Side-chain swaps in a minibinder against YxiS

The target was YxiS from Jeotgalibacillus, possibly a single domain of that protein, and the binder was an 83-residue minibinder. All structures and effects on binding were computed, with a model scoring each interface, and none was measured.

Target sequence: MNQKEIEAYIIQKYQEDEQLMVRIFVEWCHENNLDPEKLYQEAYPAQPPNTLLKQLNAEREPFDMTVDAGTLINVLQIFGNDDLAHIVSVYANK

Starting design: NPPLLSHNELRLLIIMVSRRVLAGSKYIAFKDFEVEGDYVYITFIELEDDGYFEYTFELPKDEVNEESVREIVEEFVEEVARR

Computed backbone of the complex, before any changes:
């Protein structure tokens, strides 16, 4: 594999990790009777709709894990989604 | 006799620990993992100017937790530093 190919592979793996984070968020929202697209808009009101989130919310597949709010907040923070993590914390404490 | 972690549970655990220890480095990263038999094999990449190196570590499935994964990621960092 040349340098350009390995860099593309690393980017692909990062995107796959982001998909996992979004799936975890979507499933947590549905378990708590929350709309993930609405929560995302609350966290990021100036941004356009998140295309990956919209896709994964519409095309949900069986998911083989469940996380609590604390774990979800940690995952969101690791991926740099601090504002969304805050919104999750607000709804988890209701 | 705890239940085996699912593929996504293993993946999340390794990602969370790796990103915390590696701190978003552009030159070293978690690549992938594979479960074969009673072992989990965790592979990392070190990117260099004209190529890359892969480092694979094994961990018994019944020893997988946050601490054991952190020890593996820290061993990877030490291996890279020794080069």
């Amino acid at each position: 594999m040349n340098q350009k190919e390995i860099e593309a592979y690393i980017i692909q793996k990062y995107q796959e990790d982001e998909q996992l984070m979004v799936r975890i968020f979507v499933e947590w929202c549905h378990e708590n009777n929350l709309d993930p697209e609405k929560l995302y808009q609350e966290a990021y009101p100036a941004q356009p709709p998140n295309t990956l989130l919209k896709q994964l919310n519409a095309e949900r597949e069986p998911f083989d894990m469940t996380v609590d709010a604390g774990t979800l907040i940690n995952v969101l923070q690791i991926f740099g989604n601090d504002d969304l993590a805050h919104i999750v914390s607000v709804y988890a404490n209701k | 006799n705890p239940p085996l972690l699912s593929h996504n549970e293993l993946r999340l655990l390794i990602i969370m620990v790796s990103r915390r220890v590696l701190a978003g480095s552009k030159y070293i990263a978690f690549k992938d993992f594979e479960v074969e038999g009673d072992y989990v094999y965790i592979t990392f990449i070190e990117l260099e100017d004209d190529g890359y190196f892969e480092y694979t570590f094994e961990l018994p499935k019944d020893e997988v937790n946050e601490e054991s994964v952190r020890e593996i990621v820290e061993e990877f960092v030490e291996e890279v530093a020794r080069r």

The starting design met the target with its first helix and its three strands. Ahead of the helix, binder S6 hydrogen-bonded to the backbone of target D64. Within it, binder N8 and E9 lay against the target loop carrying D64 and M65, while binder L12, I15 and M16 covered a largely nonpolar patch that included target L20, I24, V75, I78 and F79. Binder R11 and R19 both formed salt bridges with target D17. The strands rested on the target's N-terminal helix, where binder I45, L47 and Y52 touched target I6 and binder D32 paired with target K13. Every swap below was made in the binder, on the running best.

Trial 1 combined R11V and R19Y, and the design ranked far worse. No reliable pose emerged, so the new side chains could not be placed with confidence. The swaps removed both salt bridges to target D17, a plausible cause, although their separate effects could not be told apart.

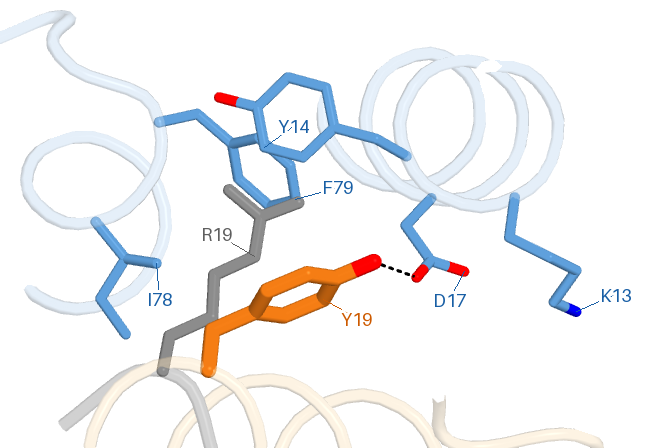
R19Y near target Y14, D17, I78 and F79, with the old side chain in gray, the new one in orange and target residues in blue. The close-ups each come from a single predicted structure, whose polar contacts are dashed; the text counts only contacts that most of the models share.

Trial 2 made R11Y alone, which was predicted to be deleterious. The arginine had paired with target D17, hydrogen-bonded to the backbone of target E16 and lain against target L20. Tyrosine still touched L20 and hydrogen-bonded to D17, but lost E16, and binder S6 let go of target D64. A neutral hydroxyl probably could not replace a charged group that reached two partners at once.

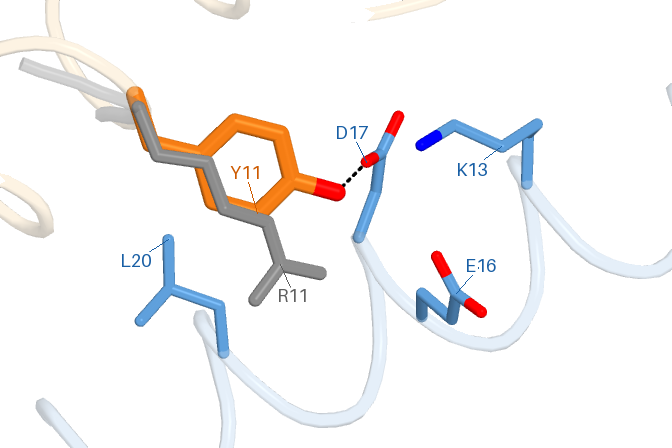
R11Y with target E16, D17 and L20.

In trial 3, R11K and M16R together were far inferior by the score. Lysine kept the positive charge but touched only target L20, with no bond to E16 or D17. Binder M16 had rested on target N74, V75 and I78, and arginine there lost V75. The shorter reach of lysine and a charge on a nonpolar patch may both have contributed.

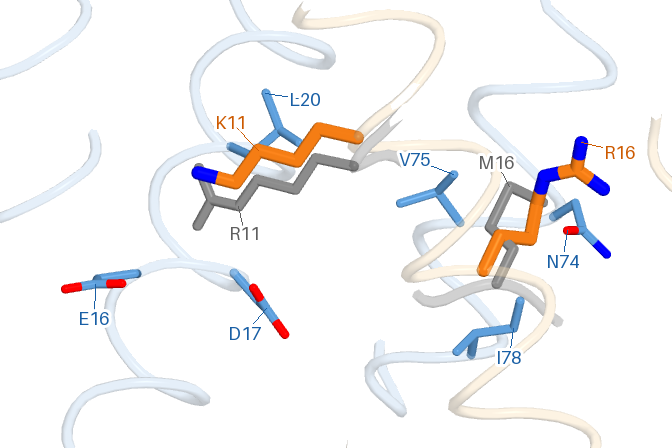
M16R and R11K with target E16, D17, L20, N74, V75 and I78.

Trial 4 tested D49E, which was predicted to be neutral and was not kept. Both acids merely grazed target Q3 from a binder loop, so the extra methylene apparently had little to act on.

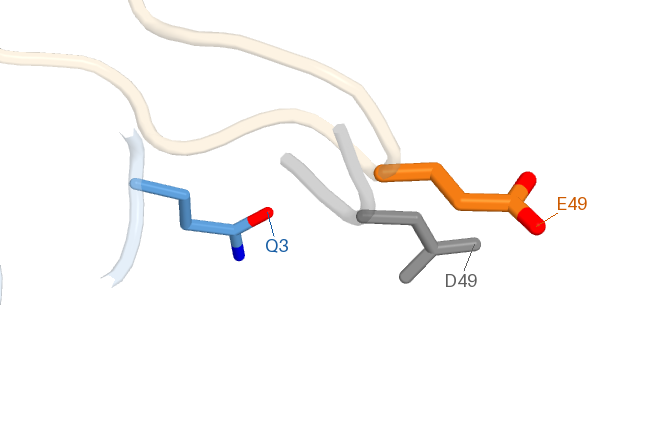
D49E beside target Q3.

With L12F and R19K in trial 5, the modelled interface deteriorated sharply, and no dependable pose was found. Binder L12 had fitted among target L20, I24, M65 and V75, where a ring might be too bulky. Binder R19 had lain against target Y14, I78 and F79 while pairing with D17, a double role that lysine might fill poorly. Neither explanation was tested on its own.

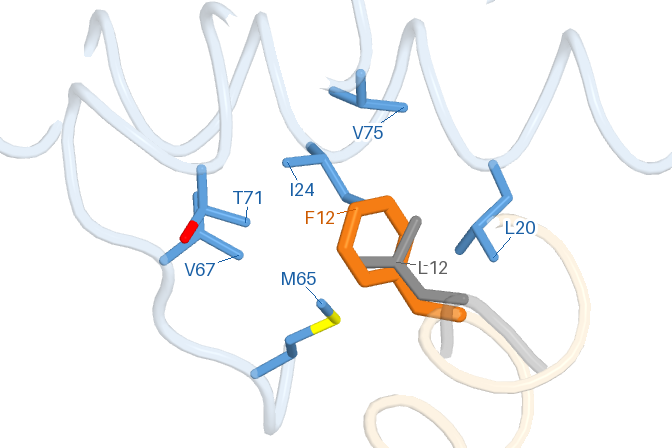
L12F among target L20, I24, M65 and V75.

Trial 6 paired S6K with R11H and ranked worse. Lysine only brushed target D64, losing the hydrogen bond that serine had made to its backbone, and histidine retained just the contact with target L20. The binder shifted, and its R19 also lost the salt bridge to target D17. Much of the polar anchoring of the helix was gone, which may explain the result.

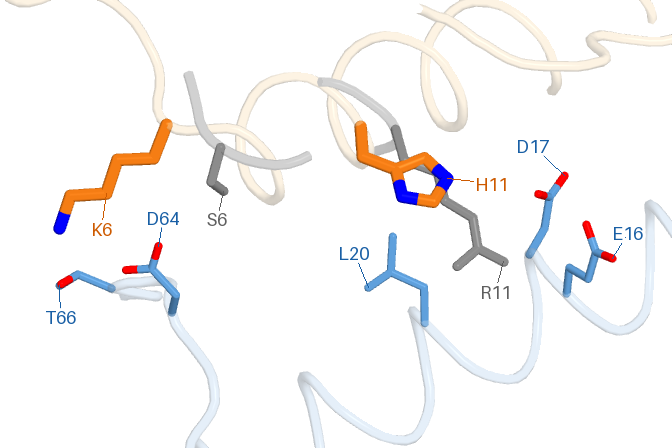
R11H and S6K with target E16, D17, L20 and D64.

Trial 7 introduced D32Y and D49I, a pair predicted to destabilize the complex. Neither new side chain held a steady contact with the target, although binder Y27 gained a hydrogen bond to target Q3. Losing the salt bridge from binder D32 to target K13 was one possible cost, and leaving two hydrophobic side chains without target partners was another.

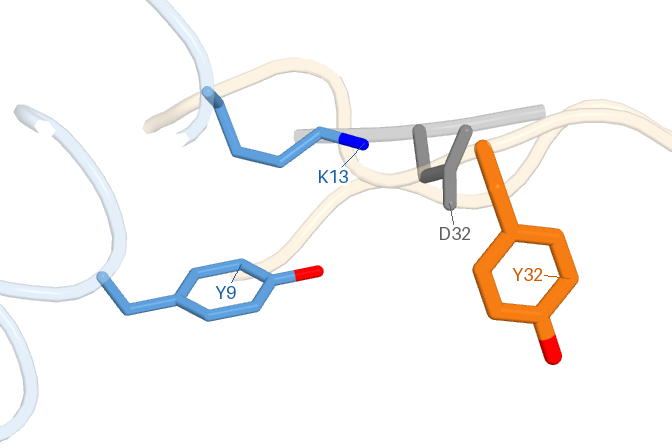
D32Y near target Y9 and K13.

S6D, in trial 8, was inferior by the score. Aspartate made no lasting target contact where serine had hydrogen-bonded to the backbone of target D64, and binder N8 lost its packing against that residue too. Repulsion between the two aspartates was a reasonable inference.

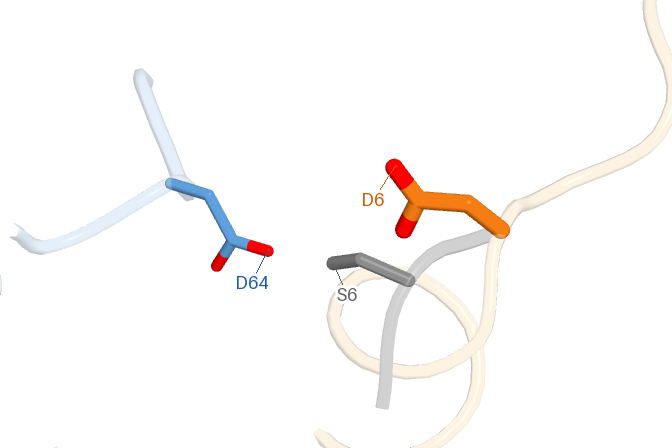
S6D beside target D64.

In trial 9, E9L was predicted to be strongly deleterious. Glutamate had lain against target M65, and with leucine the complex had no trustworthy pose. A hydrophobic residue might seem a natural partner for methionine, and the contacts did not explain why it fared so poorly.

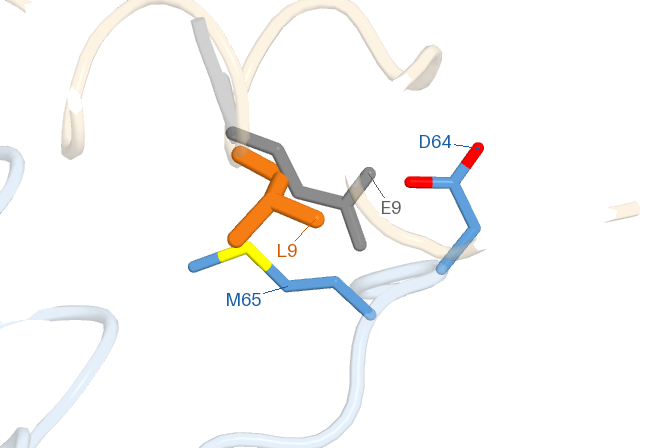
E9L near target D64 and M65.

Trial 10 made E9Q, and the modelled interface improved, so this design became the running best. Glutamine rested on target M65 just as glutamate had. Binder S6 traded its hydrogen bond to the backbone of target D64 for one to the side chain, binder M16 reached target T71, and the backbone of binder E48 bonded to target Q3. Glutamine probably helped by removing a negative charge near D64 while keeping a long polar side chain, which leucine had not offered.

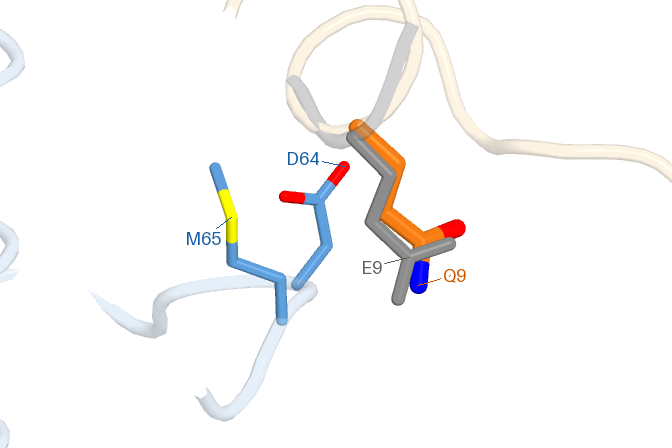
E9Q near target D64 and M65.

Trial 11 tried N8T on that design, and it ranked far worse. Threonine preserved the hydrogen bond to target D64 and the contact with M65, but the pose moved. Binder S6 lost its bond to target D64, binder R11 its bond to the backbone of target E16, and binder L12 its contact with target M65. The shorter, branched side chain seemed to satisfy D64 only with the helix displaced.

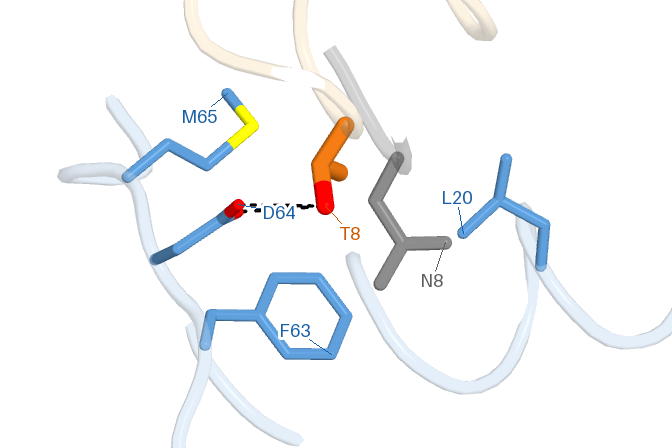
N8T with target L20, F63, D64 and M65.

Trial 12 combined N8D and I15L, which were predicted to destabilize the complex severely. No pose could be assigned with confidence. Aspartate replaced a hydrogen-bond donor to target D64 with a like charge, making it the more obvious suspect. However, binder I15 had touched target D17, and its change of shape could also have mattered.

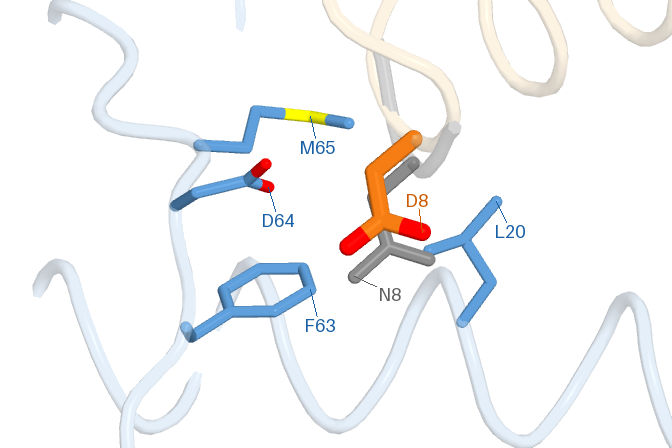
N8D with target L20, F63, D64 and M65.

H7N, in trial 13, left the ranking about the same and was not carried forward. Histidine had only skimmed target D64, and asparagine made no steady contact, suggesting that this position contributed little.

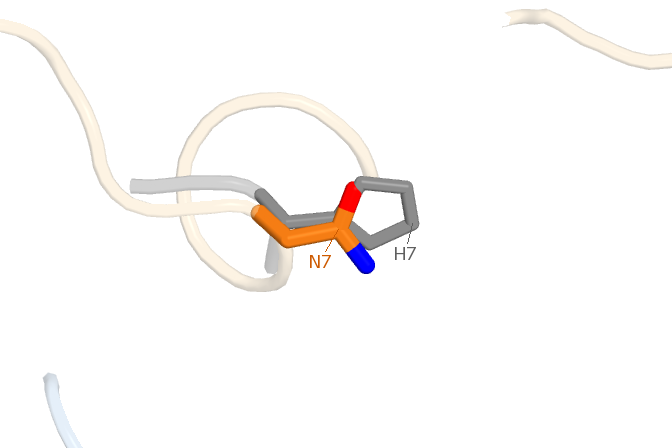
H7N, with no target residue close enough to be drawn.

Trial 14 brought Q9I together with K31Y, and the result was far inferior by the score. Isoleucine still touched target M65, while binder residue 31 exchanged packing on target Y9 for a hydrogen bond to target D17. Those contacts did not account for so large a drop. It agreed with E9L in disfavoring an aliphatic residue at binder position 9, but K31Y could have shared the cost.

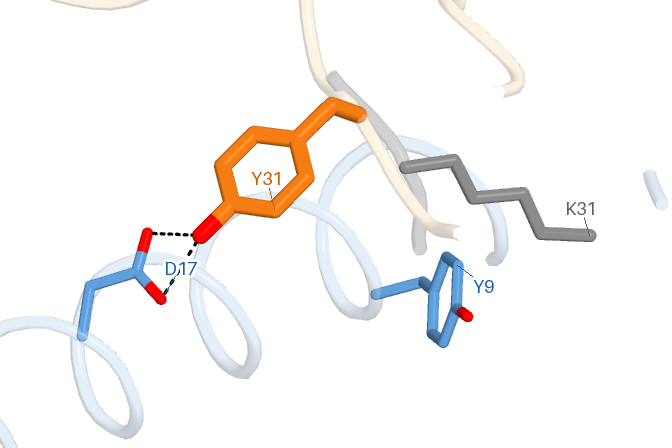
K31Y with target Y9 and D17.

In trial 15, L47F and D49Q were jointly predicted to be beneficial, and both entered the running best. In the preceding design, binder L47 had rested on target I10, and phenylalanine covered both I10 and E7. Glutamine, like aspartate, scarcely reached target Q3, while binder Y52 gained packing on Q3 and gave up packing on target M1. Broader coverage of the target helix by the ring was a plausible reason, as was the removal of a negative charge, and neither swap was isolated.

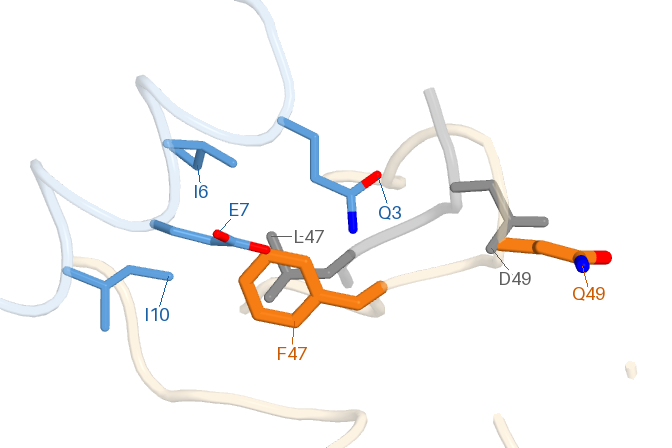
L47F and D49Q with target Q3, I6, E7 and I10.

Trial 16 added N8T and I28H to this design, and the modelled interface deteriorated. Threonine kept the bond to target D64 and added a contact with target F63, whereas binder residue 28 had no steady target contact in either form. The pose shifted again, costing binder R11 its bonds to target E16 and D17, and binder L12 its contact with target M65.

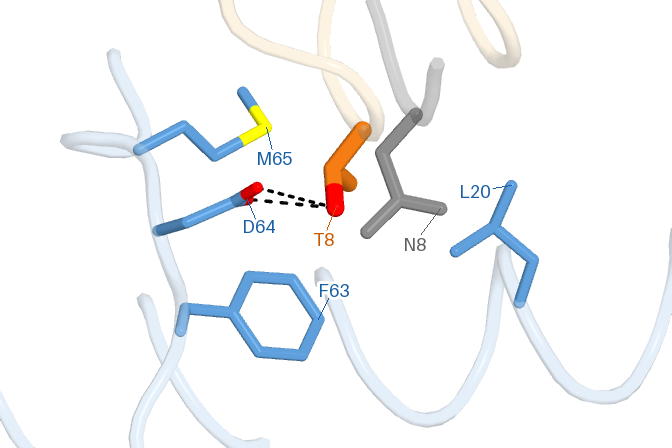
N8T with target L20, F63, D64 and M65.

Trial 17 made N8T by itself on the same running best and ranked far worse. Threonine again touched target F63, D64 and M65, but the binder moved, and its R11, L12 and M16 lost target E16, M65 and T71, respectively. N8T was thus sufficient for a large predicted loss. The contacts did not show why the drop had been smaller with I28H present.

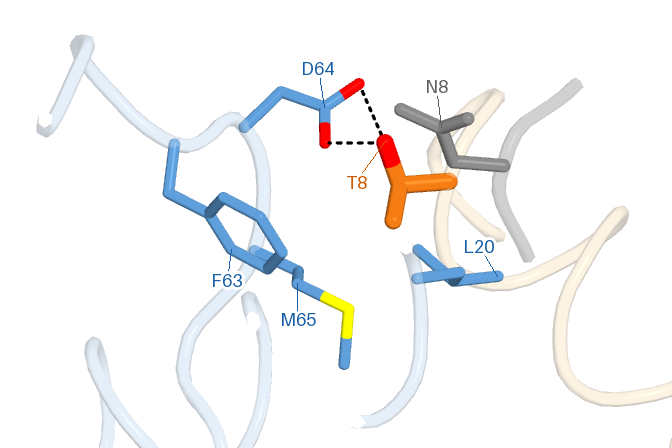
N8T with target L20, F63, D64 and M65.

I28H and Q49E, in trial 18, were predicted to be strongly deleterious. Histidine stayed clear of the target, and glutamate made only the same marginal contact with target Q3. Elsewhere, binder M16 lost target T71 and binder R20 lost target I78, while a few other helix contacts formed. Restoring a negative charge may have hurt, but the contacts offered no clear explanation.

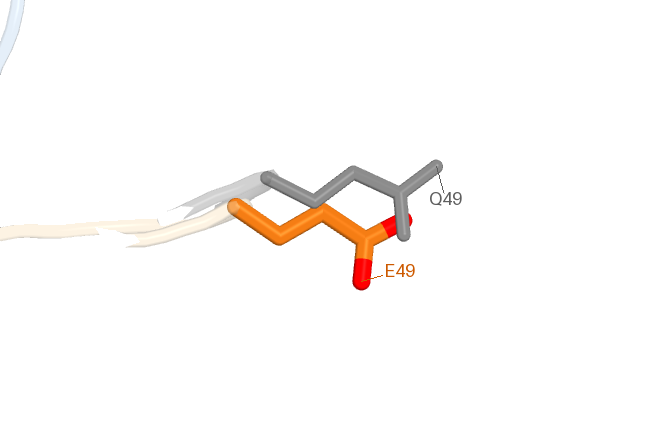
Q49E, with no target residue close enough to be drawn.

Trial 19 paired N8T with G24P, and the design was far inferior by the score. Threonine held target D64 and M65, and binder residue 24 made no steady target contact before or after. As with every N8T variant, the pose shifted, binder R11 lost the backbone of target E16, and binder L12 lost target M65. Proline might have strained its loop, but N8T alone had already produced a large drop.

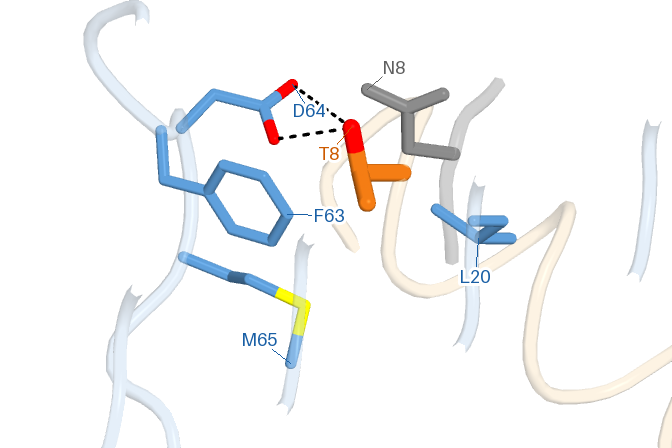
N8T with target L20, F63, D64 and M65.

The best design overall came from trial 15 and carried E9Q, L47F and D49Q. It ranked far better than the starting design, and its interface was predicted with confidence.

Final design: NPPLLSHNQLRLLIIMVSRRVLAGSKYIAFKDFEVEGDYVYITFIEFEQDGYFEYTFELPKDEVNEESVREIVEEFVEEVARR

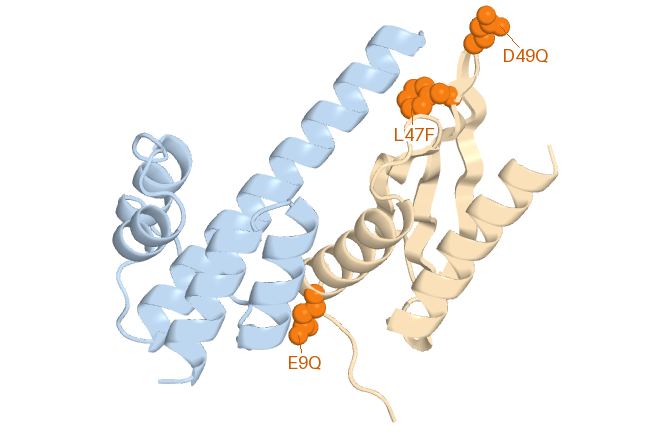
The whole final complex, with the target in pale blue, the binder in pale orange and the side chains that differ from the start as orange spheres.

Overall, the predictions favored a binder helix with a nonpolar middle and precisely placed polar anchors. At the target's D64 and M65 loop, they favored a small neutral serine at binder position 6, asparagine at 8 and glutamine at 9. Target E16 and D17 were best served by arginine at binder position 11. Binder R19, L12, I15 and M16 also carried the interface, pairing with target D17 or lying along the surface around target I24, V75 and I78, though they were only ever swapped in combinations.

Against the target's N-terminal helix, the predictions favored phenylalanine at binder position 47 together with glutamine at 49, alongside the unchanged I45 and Y52. They argued against acidic side chains near target D64, aliphatic ones at binder position 9, replacing binder R11, and threonine at binder position 8, which kept its own hydrogen bond while the surrounding interface slipped.